# Fitting an antibody to a RelE/ParE family toxin

An arginine on one of the target's helices stood out in the starting model, held by salt bridges from both antibody chains and flanked by a leucine and a tyrosine. Arginine suits such company because its charged tip sits on a long, largely nonpolar stem. The target was a RelE/ParE family toxin from a type II toxin-antitoxin system of Embleya hyalina, and the binder was an antibody Fv.

Target sequence: MSYAVAYAPAAEVELRRLGPDPLRAFERGMGVLARDPYGHGSGPARAGYEDCRDATVADVVIRYEVSKSVLRVTVVRATPSPF

Starting design: VH: EVQLVESGGGLVQPGGSLRLSCAASGFTFSDSNMNWVRQAPGKGLEWVSYIYSVDDETYYADSVKGRFTISRDNAKNSLYLQMNSLRAEDTAVYYCARAQGQLIFLNELAHWGQGTLVTVSS VL: DIQLTQSPSSLSASVGDRVTITCQASQDIDDFLNWYQQKPGKAPKLLIYDANKLQTGVPSRFSGSGSGTDFTFTISSLQPEDIATYYCQQIYSISSYTFGGGTKVEIK

In silico complex, binder last:
């Protein structure tokens, strides 16, 4: 089952700094994350809050929230990696 | 095969209303950012509106803001444009168009319908 | 709002000529620029996206270049079927996906 992906305004501002090539790579990686938002390579951002998670997707460090009841992943922060 | 078929165009008086429809097939409609683009007779392309695939967030050109409303019905694979308070300058062919990417910044329009003509005249 | 200025507004060229069209953005838009072809009476067709990437099924005589504010669209050897109006479009601003004014290409 695949989750829909949404972006908070702060994450959109941060992603704007990427050019199209990194953005297309990020889009593909978010597709993979959306199929298993609790999967390998991600983890809770805080202990005890399984639905607020951190991961790296296509060299972008993200914090995202999983809304199981509506099958949604919301990217709340995005920080492109310098390397 | 991707298909986009617009309908609902016609002749309408200034101040009137009209609702355009776009029937979509051949792709996952609910995952697509959908757009309306218009072209006045003998003029260039003008982007009108788009609706984001998630949360149905909407964006409008300043020229139509407050008068036009874009909407979608994912169960019917249909995109709509409600046009109110129509003016002569709204006379155009209206195209339904599908974005190739899912991100807001990847909204290149890879698929277009044939267009439907809206004429606003007394 | 981001304005796109296309030049020239029209041109005539012979079959086999190299045709160059420019698009200038009022601010830096990175590579968030597309090029479309519109033949008379038809819907536009996407040719180039991300400033320089050829859409699937588009002939290799079409190309795009540039970044930032200055972009160029080139037809390396003009063919009779390339009679059309060409439009650039920016997708950098999420509040307005504006098009350039268009360039009409005719055969002499």
């Amino acid at each position: 089952m695949s989750y829909a992906v949404a972006y908070a305004p702060a994450a959109e501002v941060e992603l704007r700094r990427l050019g199209p090539d990194p953005l297309r790579a990020f889009e593909r990686g978010m597709g993979v994350l959306a199929r298993d938002p609790y999967g390998h390579g991600s983890g809770p951002a805080r202990a005890g809050y399984e639905d607020c998670r951190d991961a790296t997707v296509a060299d972008v460090v993200i914090r995202y929230e999983v809304s199981k009841s509506v099958l949604r992943v919301t990217v709340v922060r995005a920080t492109p990696s310098p390397f | 095969e991707v298909q986009l078929v617009e309908s609902g165009g016609g002749l309408v008086q200034p101040g009137g209303s009209l609702r355009l429809s776009c029937a979509a097939s051949g792709f996952t409609f609910s995952d697509s950012n959908m757009n309306w683009v218009r072209q006045a007779p003998g003029k260039g392309l003008e982007w009108v509106s788009y609706i984001y695939s998630v949360d149905d967030e909407t964006y409008y050109a300043d020229s139509v803001k407050g008068r036009f409303t874009i909407s979608r019905d994912n169960a019917k694979n249909s995109l709509y444009l409600q046009m109110n308070s129509l003016r002569a300058e709204d006379t155009a062919v209206y195209y339904c168009a599908r974005a190739q990417g899912q991100l807001i910044f990847l909204n290149e329009l890879a698929h277009w319908g044939q267009g439907t003509l809206v004429t606003v005249s007394s | 709002d981001i304005q796109l200025t296309q030049s020239p507004s029209s041109l005539s060229a012979s079959v086999g000529d190299r045709v160059t069209i420019t698009c200038q953005a009022s601010q830096d838009i990175d590579d968030f620029l597309n090029w479309y072809q519109q033949k008379p009476g038809k819907a536009p067709k996407l040719l180039i996206y991300d400033a320089n990437k050829l859409q699937t099924g588009v002939p290799s005589r079409f190309s795009g270049s540039g970044s930032g504010t200055d972009f160029t669209f080139t037809i390396s050897s003009l063919q009779p079927e390339d009679i059309a109006t060409y439009y650039c479009q920016q997708i950098y601003s999420i509040s307005s996906y504006t098009f350039g004014g268009g360039t009409k290409v005719e055969i002499k």

Nothing was measured in a laboratory: every structure was predicted, and every outcome was computed from the modelled interface. H: and L: mark heavy- and light-chain residues, numbered sequentially along each chain, while unprefixed numbered residues belong to the target.

That arginine was Arg24, paired with H:Glu108 and L:Asp50. CDR-H3 also lay against Tyr7, Arg16, Leu23 and Glu27, while CDR-H2 met the strand residues Ala6 and Arg72. CDR-L1 covered Gly19 and Pro20, and CDR-L3 reached Arg16. Each round mutated the working design, meaning the best so far, and only improvements were carried forward.

## Round 1: H:Leu103 to Asn, H:Ile104 to Thr, H:Phe105 to Ile

Predicted affinity increased greatly with these three CDR-H3 mutations, which entered the working design. H:Leu103 had rested on Tyr7, Leu23 and Glu27, whereas the asparagine only grazed Glu27. H:Ile105 took over Tyr7, kept the phenylalanine's contact with Leu23, reached Glu12 and made backbone hydrogen bonds to Arg16 and Glu27. H:Thr104 hydrogen-bonded to Glu27, where isoleucine had merely brushed Glu12.

H:Gln102 lost its backbone bond to Glu27, but L:Phe32 gained packing on Arg16. The loop seemed to have reseated with better-matched polar groups, though no single mutation could be credited.

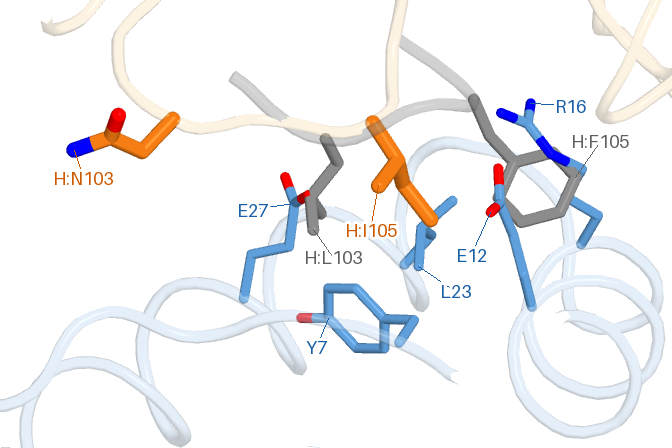
H:Phe105 to Ile and H:Leu103 to Asn near Tyr7, Glu12, Arg16, Leu23 and Glu27, with the old binder laid onto the new pose, old side chains gray, new ones orange and target residues blue. Each close-up shows one of several predicted models, with close polar atoms joined by dashes; the text follows the consensus of the predictions, so the two can differ.

## Round 2: H:Asp55 to Glu, L:Tyr92 to Ile

This pair, in CDR-H2 and CDR-L3, was predicted to impair binding severely and was discarded. H:Asp55 had touched Ala6, and L:Tyr92 had lain against Arg16. The mutant could not be placed reliably on the target, so losing a useful ring beside the arginine was only a possible explanation.

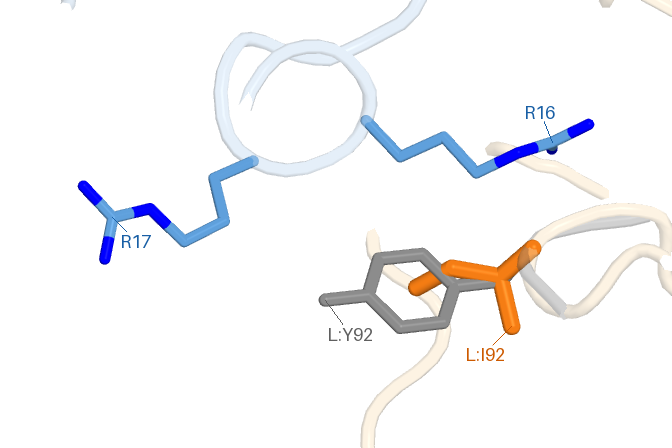
L:Tyr92 to Ile, beside Arg16 and Arg17.

## Round 3: L:Asp31 to Gly, L:Phe32 to Tyr

The modelled interaction got stronger with these CDR-L1 mutations, and both joined the working design. L:Tyr32 retained the ring's contacts with Arg16, Gly19, Pro20 and Leu23, and added hydrogen bonds to the backbone of Arg16 and Gly19. L:Gly31 gave up most of the aspartate's contact with Pro20. Backbone groups near a helix end often lack partners, making the new hydroxyl a likely source of the gain, although it was not tested alone.

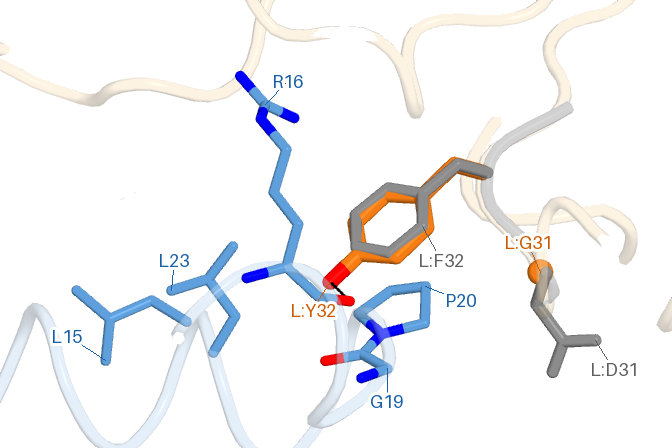
L:Phe32 to Tyr and L:Asp31 to Gly, with Leu15, Arg16, Gly19, Pro20 and Leu23.

## Round 4: H:Thr104 to Val, L:Ile94 to Phe

Valine in CDR-H3 with phenylalanine in CDR-L3 sharply decreased predicted affinity. L:Ile94 had spanned Pro9, Glu12, Val13 and Arg16 along one helix face, but the ring met only Glu12. H:Val104 touched Tyr7 and bonded to Glu27 through its backbone, yet had no hydroxyl to offer. H:Tyr52 also lost Val5 and Ala6. Extra packing by H:Asn103 and H:Ile105 apparently could not compensate.

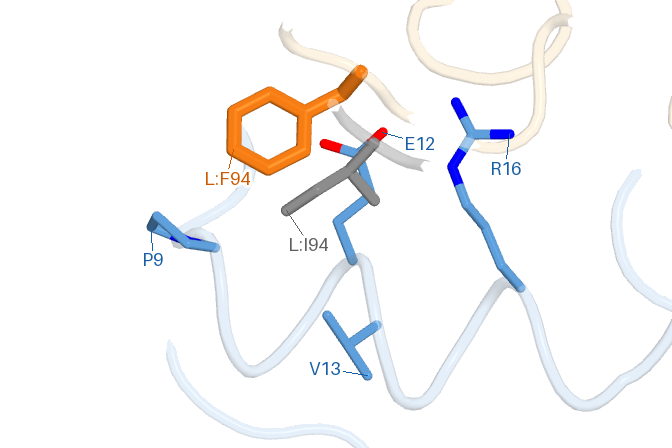
L:Ile94 to Phe, facing Pro9, Glu12, Val13 and Arg16.

## Round 5: H:Asn107 to Gln, L:Ile91 to Thr, L:Ile94 to Leu

Together these mutations were predicted to weaken binding greatly. Neither H:Asn107 nor its replacement in CDR-H3 contacted the target steadily, and in CDR-L3, L:Thr91 preserved the backbone hydrogen bond to Arg16. L:Leu94 kept Glu12 and Arg16 but lost Pro9 and Val13. Leucine matches isoleucine in size and branches farther from the backbone, which suggested that shape mattered here.

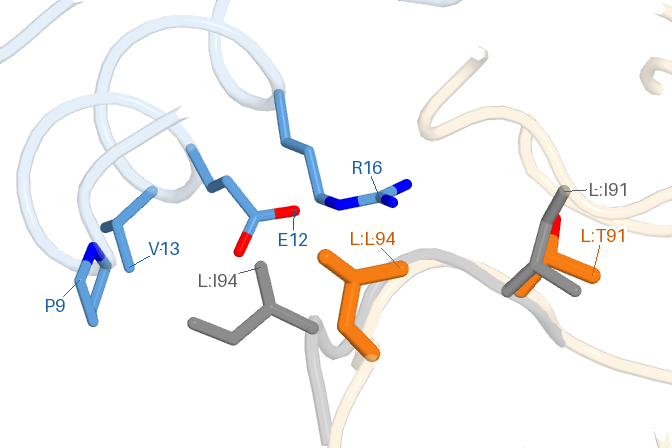
L:Ile94 to Leu and L:Ile91 to Thr, with Pro9, Glu12, Val13 and Arg16.

## Round 6: L:Asp30 to Ser, L:Ile94 to Leu

Predicted affinity decreased when the same leucine came with a CDR-L1 serine. L:Leu94 held Val13 this time but still missed Pro9. L:Ser30 only skimmed Gly19 and Pro20, where aspartate had sat against Gly19, and H:Val54 lost its backbone bond to Arg72. Keeping Val13 may have limited the damage.

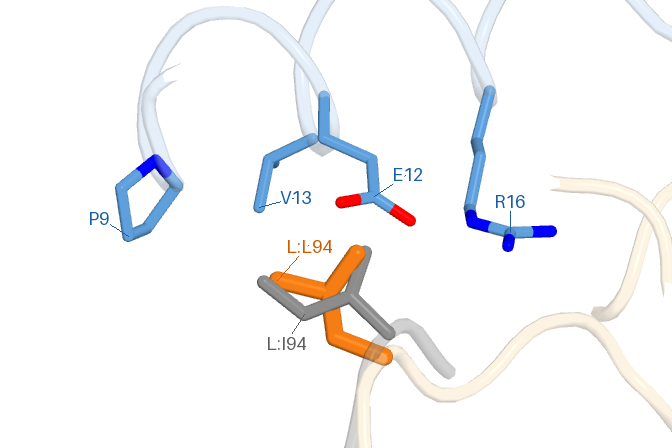
L:Ile94 to Leu, against Pro9, Glu12, Val13 and Arg16.

## Round 7: L:Ile91 to Thr, L:Ile94 to Leu

With just these CDR-L3 mutations, the modelled interaction got much weaker. L:Thr91 maintained the backbone bond, but L:Leu94 lost Pro9 and Val13, and neighbouring L:Tyr92 came off Arg16. The heavy-chain mutation of round 5 was therefore not needed for a large loss.

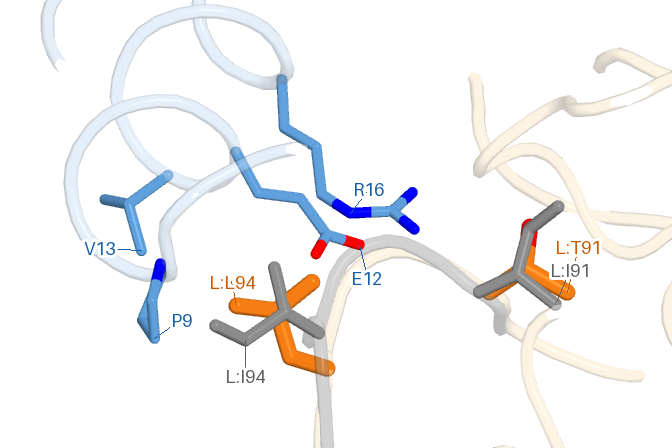
L:Ile94 to Leu and L:Ile91 to Thr, near Pro9, Glu12, Val13 and Arg16.

## Round 8: H:Ser53 to Asn, L:Ile91 to Thr

Pairing that threonine with a CDR-H2 asparagine was predicted to impair binding heavily. L:Thr91 again kept its bond to Arg16. H:Ser53 had made no lasting contact, and asparagine scarcely reached Ala4 and Val5. Meanwhile H:Tyr52 lost its hydrogen bond to the Val5 backbone, and H:Val54 left Val5 and Ala6. The larger side chain may have shifted its neighbours off the strand.

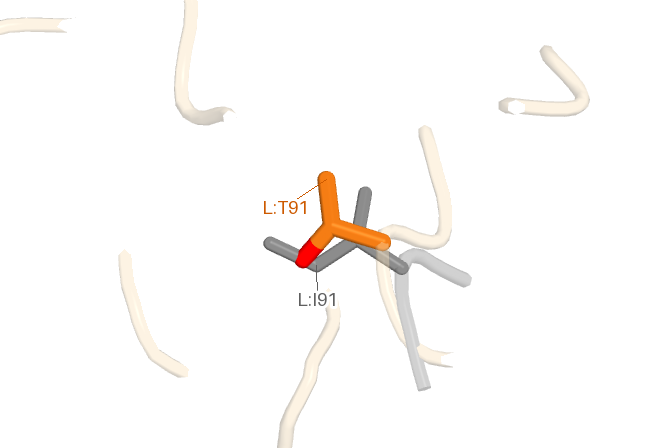
L:Ile91 to Thr, with no target residue near enough to show.

## Round 9: H:Ser53 to Asn, L:Ile94 to Leu

A large decrease in predicted affinity followed this combination. L:Leu94 again lost Pro9 and Val13, while H:Asn53 hardly met Val5. H:Tyr52 exchanged Val5 and Ala6 for a hydrogen bond to Glu12, and H:Asp55 formed a salt bridge with Arg72. These new polar contacts seemed a poor trade for the former fit.

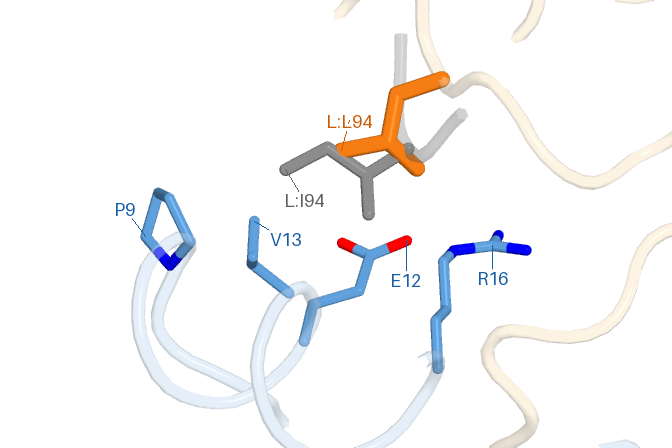
L:Ile94 to Leu, alongside Pro9, Glu12, Val13 and Arg16.

## Round 10: H:Ser53 to Asn, H:Glu57 to Thr

These two CDR-H2 mutations were predicted to weaken binding. Neither position engaged the target consistently before or after, so direct contacts did not explain the result. Elsewhere, H:Val54 gained packing on Arg72, but H:Asp55 left Ala6, L:Asp30 left Gly19 and L:Tyr92 left Arg16, hinting at a shifted pose.

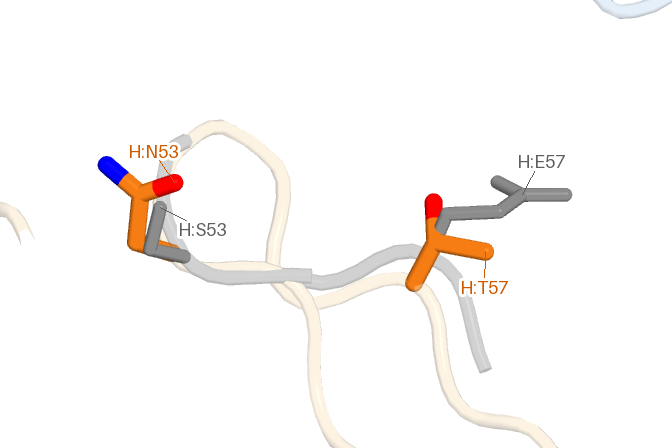
H:Ser53 to Asn and H:Glu57 to Thr, with no target residue close enough to draw.

## Round 11: H:Asp55 to Tyr, L:Ile94 to Met

The modelled interaction became far weaker with tyrosine and methionine in these places. H:Tyr55 kept Ala6 and added Arg72, but H:Tyr52 lost its hold on the strand. Of the isoleucine's helix contacts, L:Met94 retained only Glu12. A flexible, unbranched chain appeared to cover this surface poorly despite being hydrophobic.

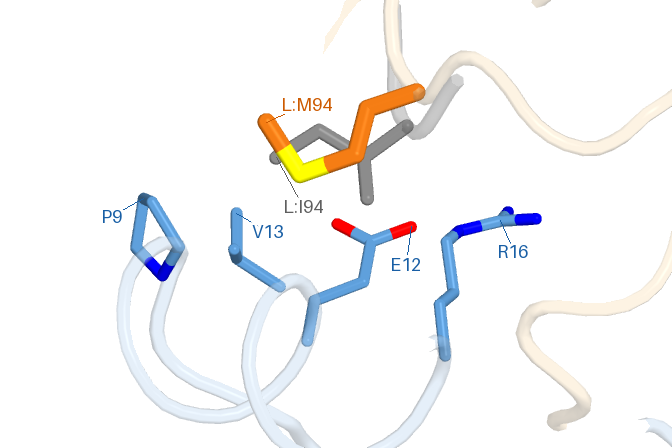
L:Ile94 to Met, with Pro9, Glu12, Val13 and Arg16.

## Round 12: L:Ile91 to Thr, L:Tyr92 to Gly, L:Ile94 to Leu

Predicted affinity decreased steeply after this triple change to CDR-L3. The backbone bond from L:Thr91 survived, but glycine removed the ring that had lain on Arg16, and L:Leu94 touched only Glu12. The loop thus lost most of its packing around the arginine, and glycine may also have loosened it.

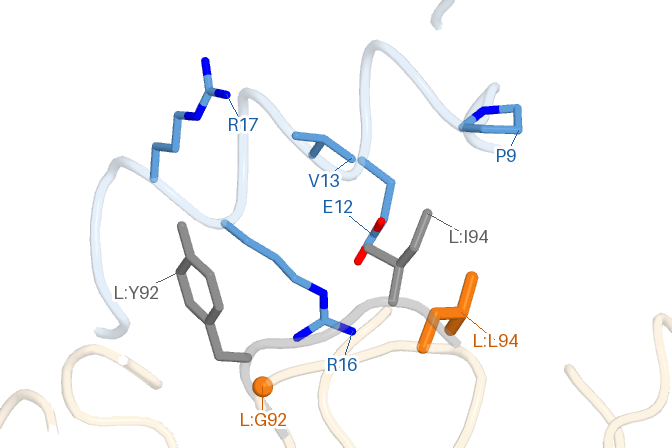
L:Ile94 to Leu and L:Tyr92 to Gly, near Pro9, Glu12, Val13, Arg16 and Arg17.

## Round 13: L:Gly31 to Glu, L:Tyr32 to Arg

Putting these charges into CDR-L1 was predicted to impair binding drastically. L:Gly31 had lightly touched Pro20, while L:Tyr32 had supplied packing and hydrogen bonds around Arg16 and Gly19. No trustworthy pose emerged, leaving the new contacts unknown. Plausibly, arginine could not replace the ring and brought an unwelcome positive charge near Arg16.

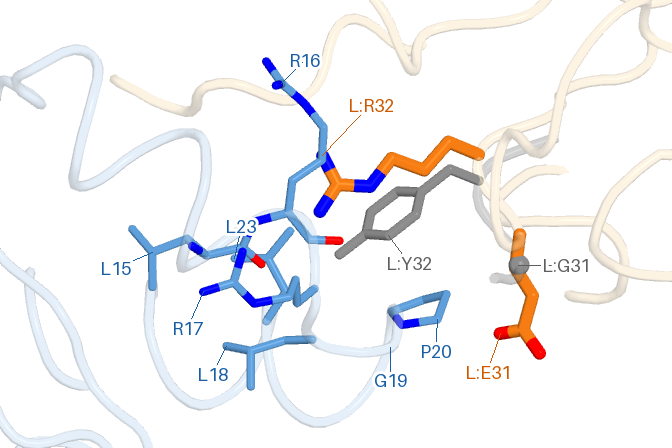
L:Tyr32 to Arg and L:Gly31 to Glu, with Leu15 through Pro20 and Leu23.

## Round 14: H:Thr104 to Lys, L:Tyr92 to Trp

These larger side chains made the modelled interaction much weaker. Despite its complementary charge, H:Lys104 only brushed Glu27, to which threonine had hydrogen-bonded. L:Trp92 settled on Arg17 instead of Arg16, and CDR-H2 lost hydrogen bonds while gaining a salt bridge to Arg72. Placement seemed to count for more than charge or ring area.

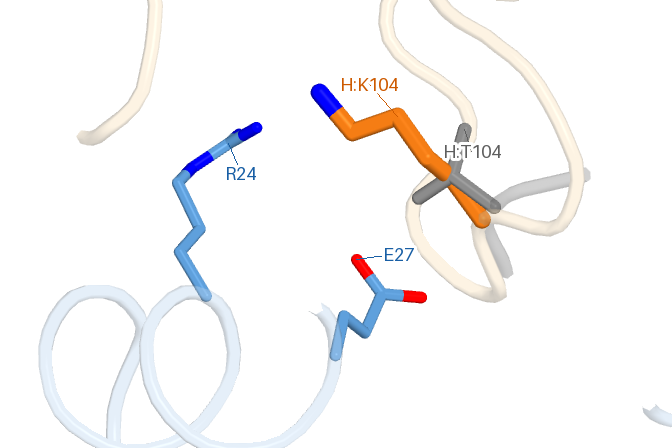
H:Thr104 to Lys, beside Arg24 and Glu27.

## Round 15: H:Tyr52 to Asn, H:Asp55 to Gly, H:Ile105 to Leu

This heavy-chain trio decreased predicted affinity. H:Leu105 reproduced the isoleucine's contacts and added Leu15. In contrast, H:Asn52 and H:Gly55 gave up their predecessors' contacts with the strand, and H:Val54 came away from Ala4, Val5 and Ala6. The release of CDR-H2 was the likelier cause, although the leucine's own effect remained unknown.

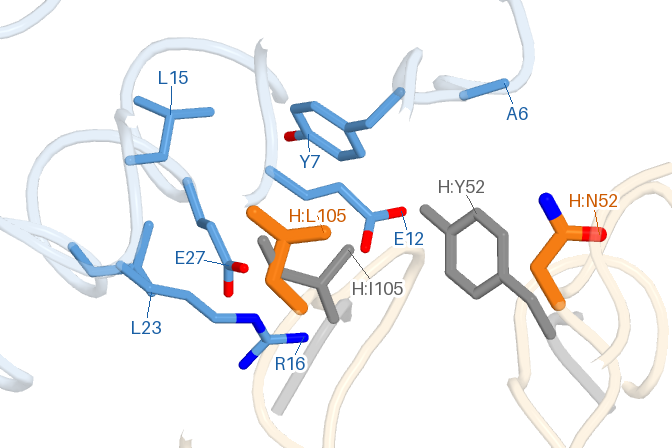
H:Ile105 to Leu and H:Tyr52 to Asn, with Ala6, Tyr7, Glu12, Leu15, Arg16, Leu23 and Glu27.

## Round 16: L:Ile94 to Gln, L:Tyr97 to His

Binding was predicted to weaken with these polar CDR-L3 replacements. L:Gln94 hydrogen-bonded to Glu12 but abandoned Pro9, Val13 and Arg16. L:His97 lost the tyrosine's faint contact with Arg16, and H:Tyr52 again left the strand. The added hydrogen bond apparently did not repay the lost packing.

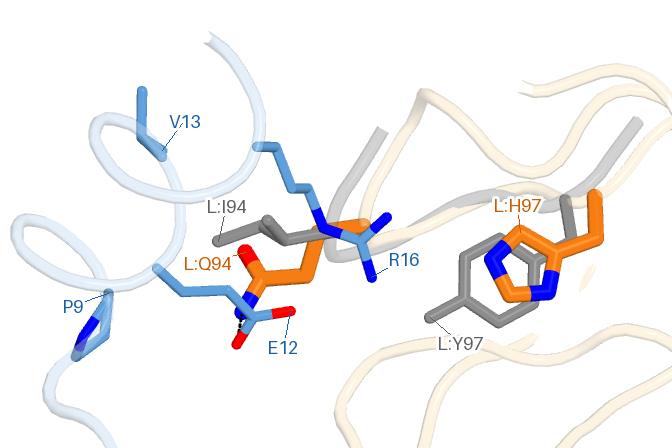
L:Ile94 to Gln and L:Tyr97 to His, near Pro9, Glu12, Val13 and Arg16.

## Round 17: H:Tyr50 to Ala, L:Ser93 to Arg, L:Tyr97 to Phe

The modelled interaction got weaker with these CDR-H2 and CDR-L3 mutations. H:Tyr50 had grazed Glu12, the two light-chain residues had grazed Arg16, and none of the replacements made steady contact. H:Tyr52 lost Val5 and Ala6, though H:Asp55 paired with Arg72. The original residues may have supported the loops from the edge of the interface.

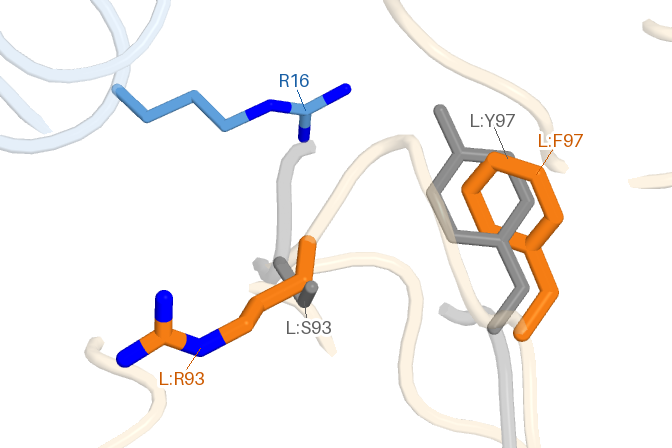
L:Tyr97 to Phe and L:Ser93 to Arg, with Arg16.

## The resulting design

The best design overall came from round 3 and carried H:Asn103, H:Thr104, H:Ile105, L:Gly31 and L:Tyr32. Its predicted affinity was far above that of the start, and its interface was modelled with confidence.

Final design: VH: EVQLVESGGGLVQPGGSLRLSCAASGFTFSDSNMNWVRQAPGKGLEWVSYIYSVDDETYYADSVKGRFTISRDNAKNSLYLQMNSLRAEDTAVYYCARAQGQNTILNELAHWGQGTLVTVSS VL: DIQLTQSPSSLSASVGDRVTITCQASQDIDGYLNWYQQKPGKAPKLLIYDANKLQTGVPSRFSGSGSGTDFTFTISSLQPEDIATYYCQQIYSISSYTFGGGTKVEIK

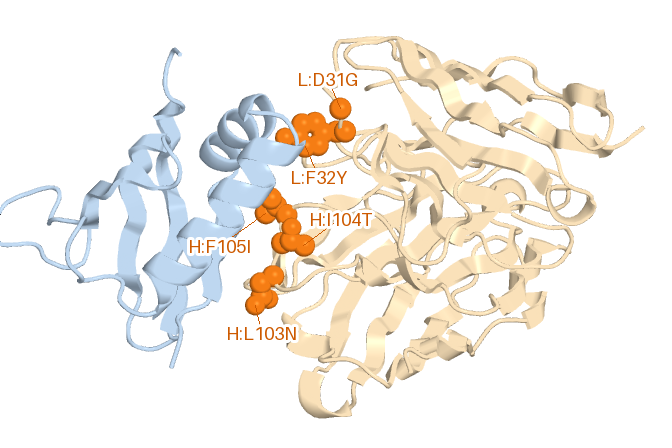
The whole final complex, with the target pale blue, the binder pale orange and side chains that differ from the start as orange spheres.

## What this target wanted from a binder

At the centre, the predictions favored an aliphatic side chain like H:Ile105 among Tyr7, Glu12 and Leu23, next to a short hydrogen-bond donor, H:Thr104, for Glu27. Around Arg16 they favored tyrosines, with L:Tyr92 against the arginine and L:Tyr32 both packing and bonding to the target backbone. The helix face from Pro9 to Arg16 was best covered by beta-branched L:Ile94. Leucine, methionine, phenylalanine and glutamine all lost Pro9, though each came with other mutations.

On the flanks, the preferred model kept aromatic H:Tyr52 and small, nonpolar H:Val54 on the strand from Ala4 to Ala6. Acidic H:Glu108 and L:Asp50 paired with Arg24, H:Leu106 and L:Tyr49 lay against it, and L:Lys53 paired with Asp21, but these five positions were never varied.

The predictions disfavored combinations that put charges at L:Gly31 and L:Tyr32, replaced L:Tyr92 or L:Ile94, or included H:Asn53 or L:Thr91. They also went against designs that gained a salt bridge to Arg72 while CDR-H2 lost its hydrogen bond to the Val5 backbone.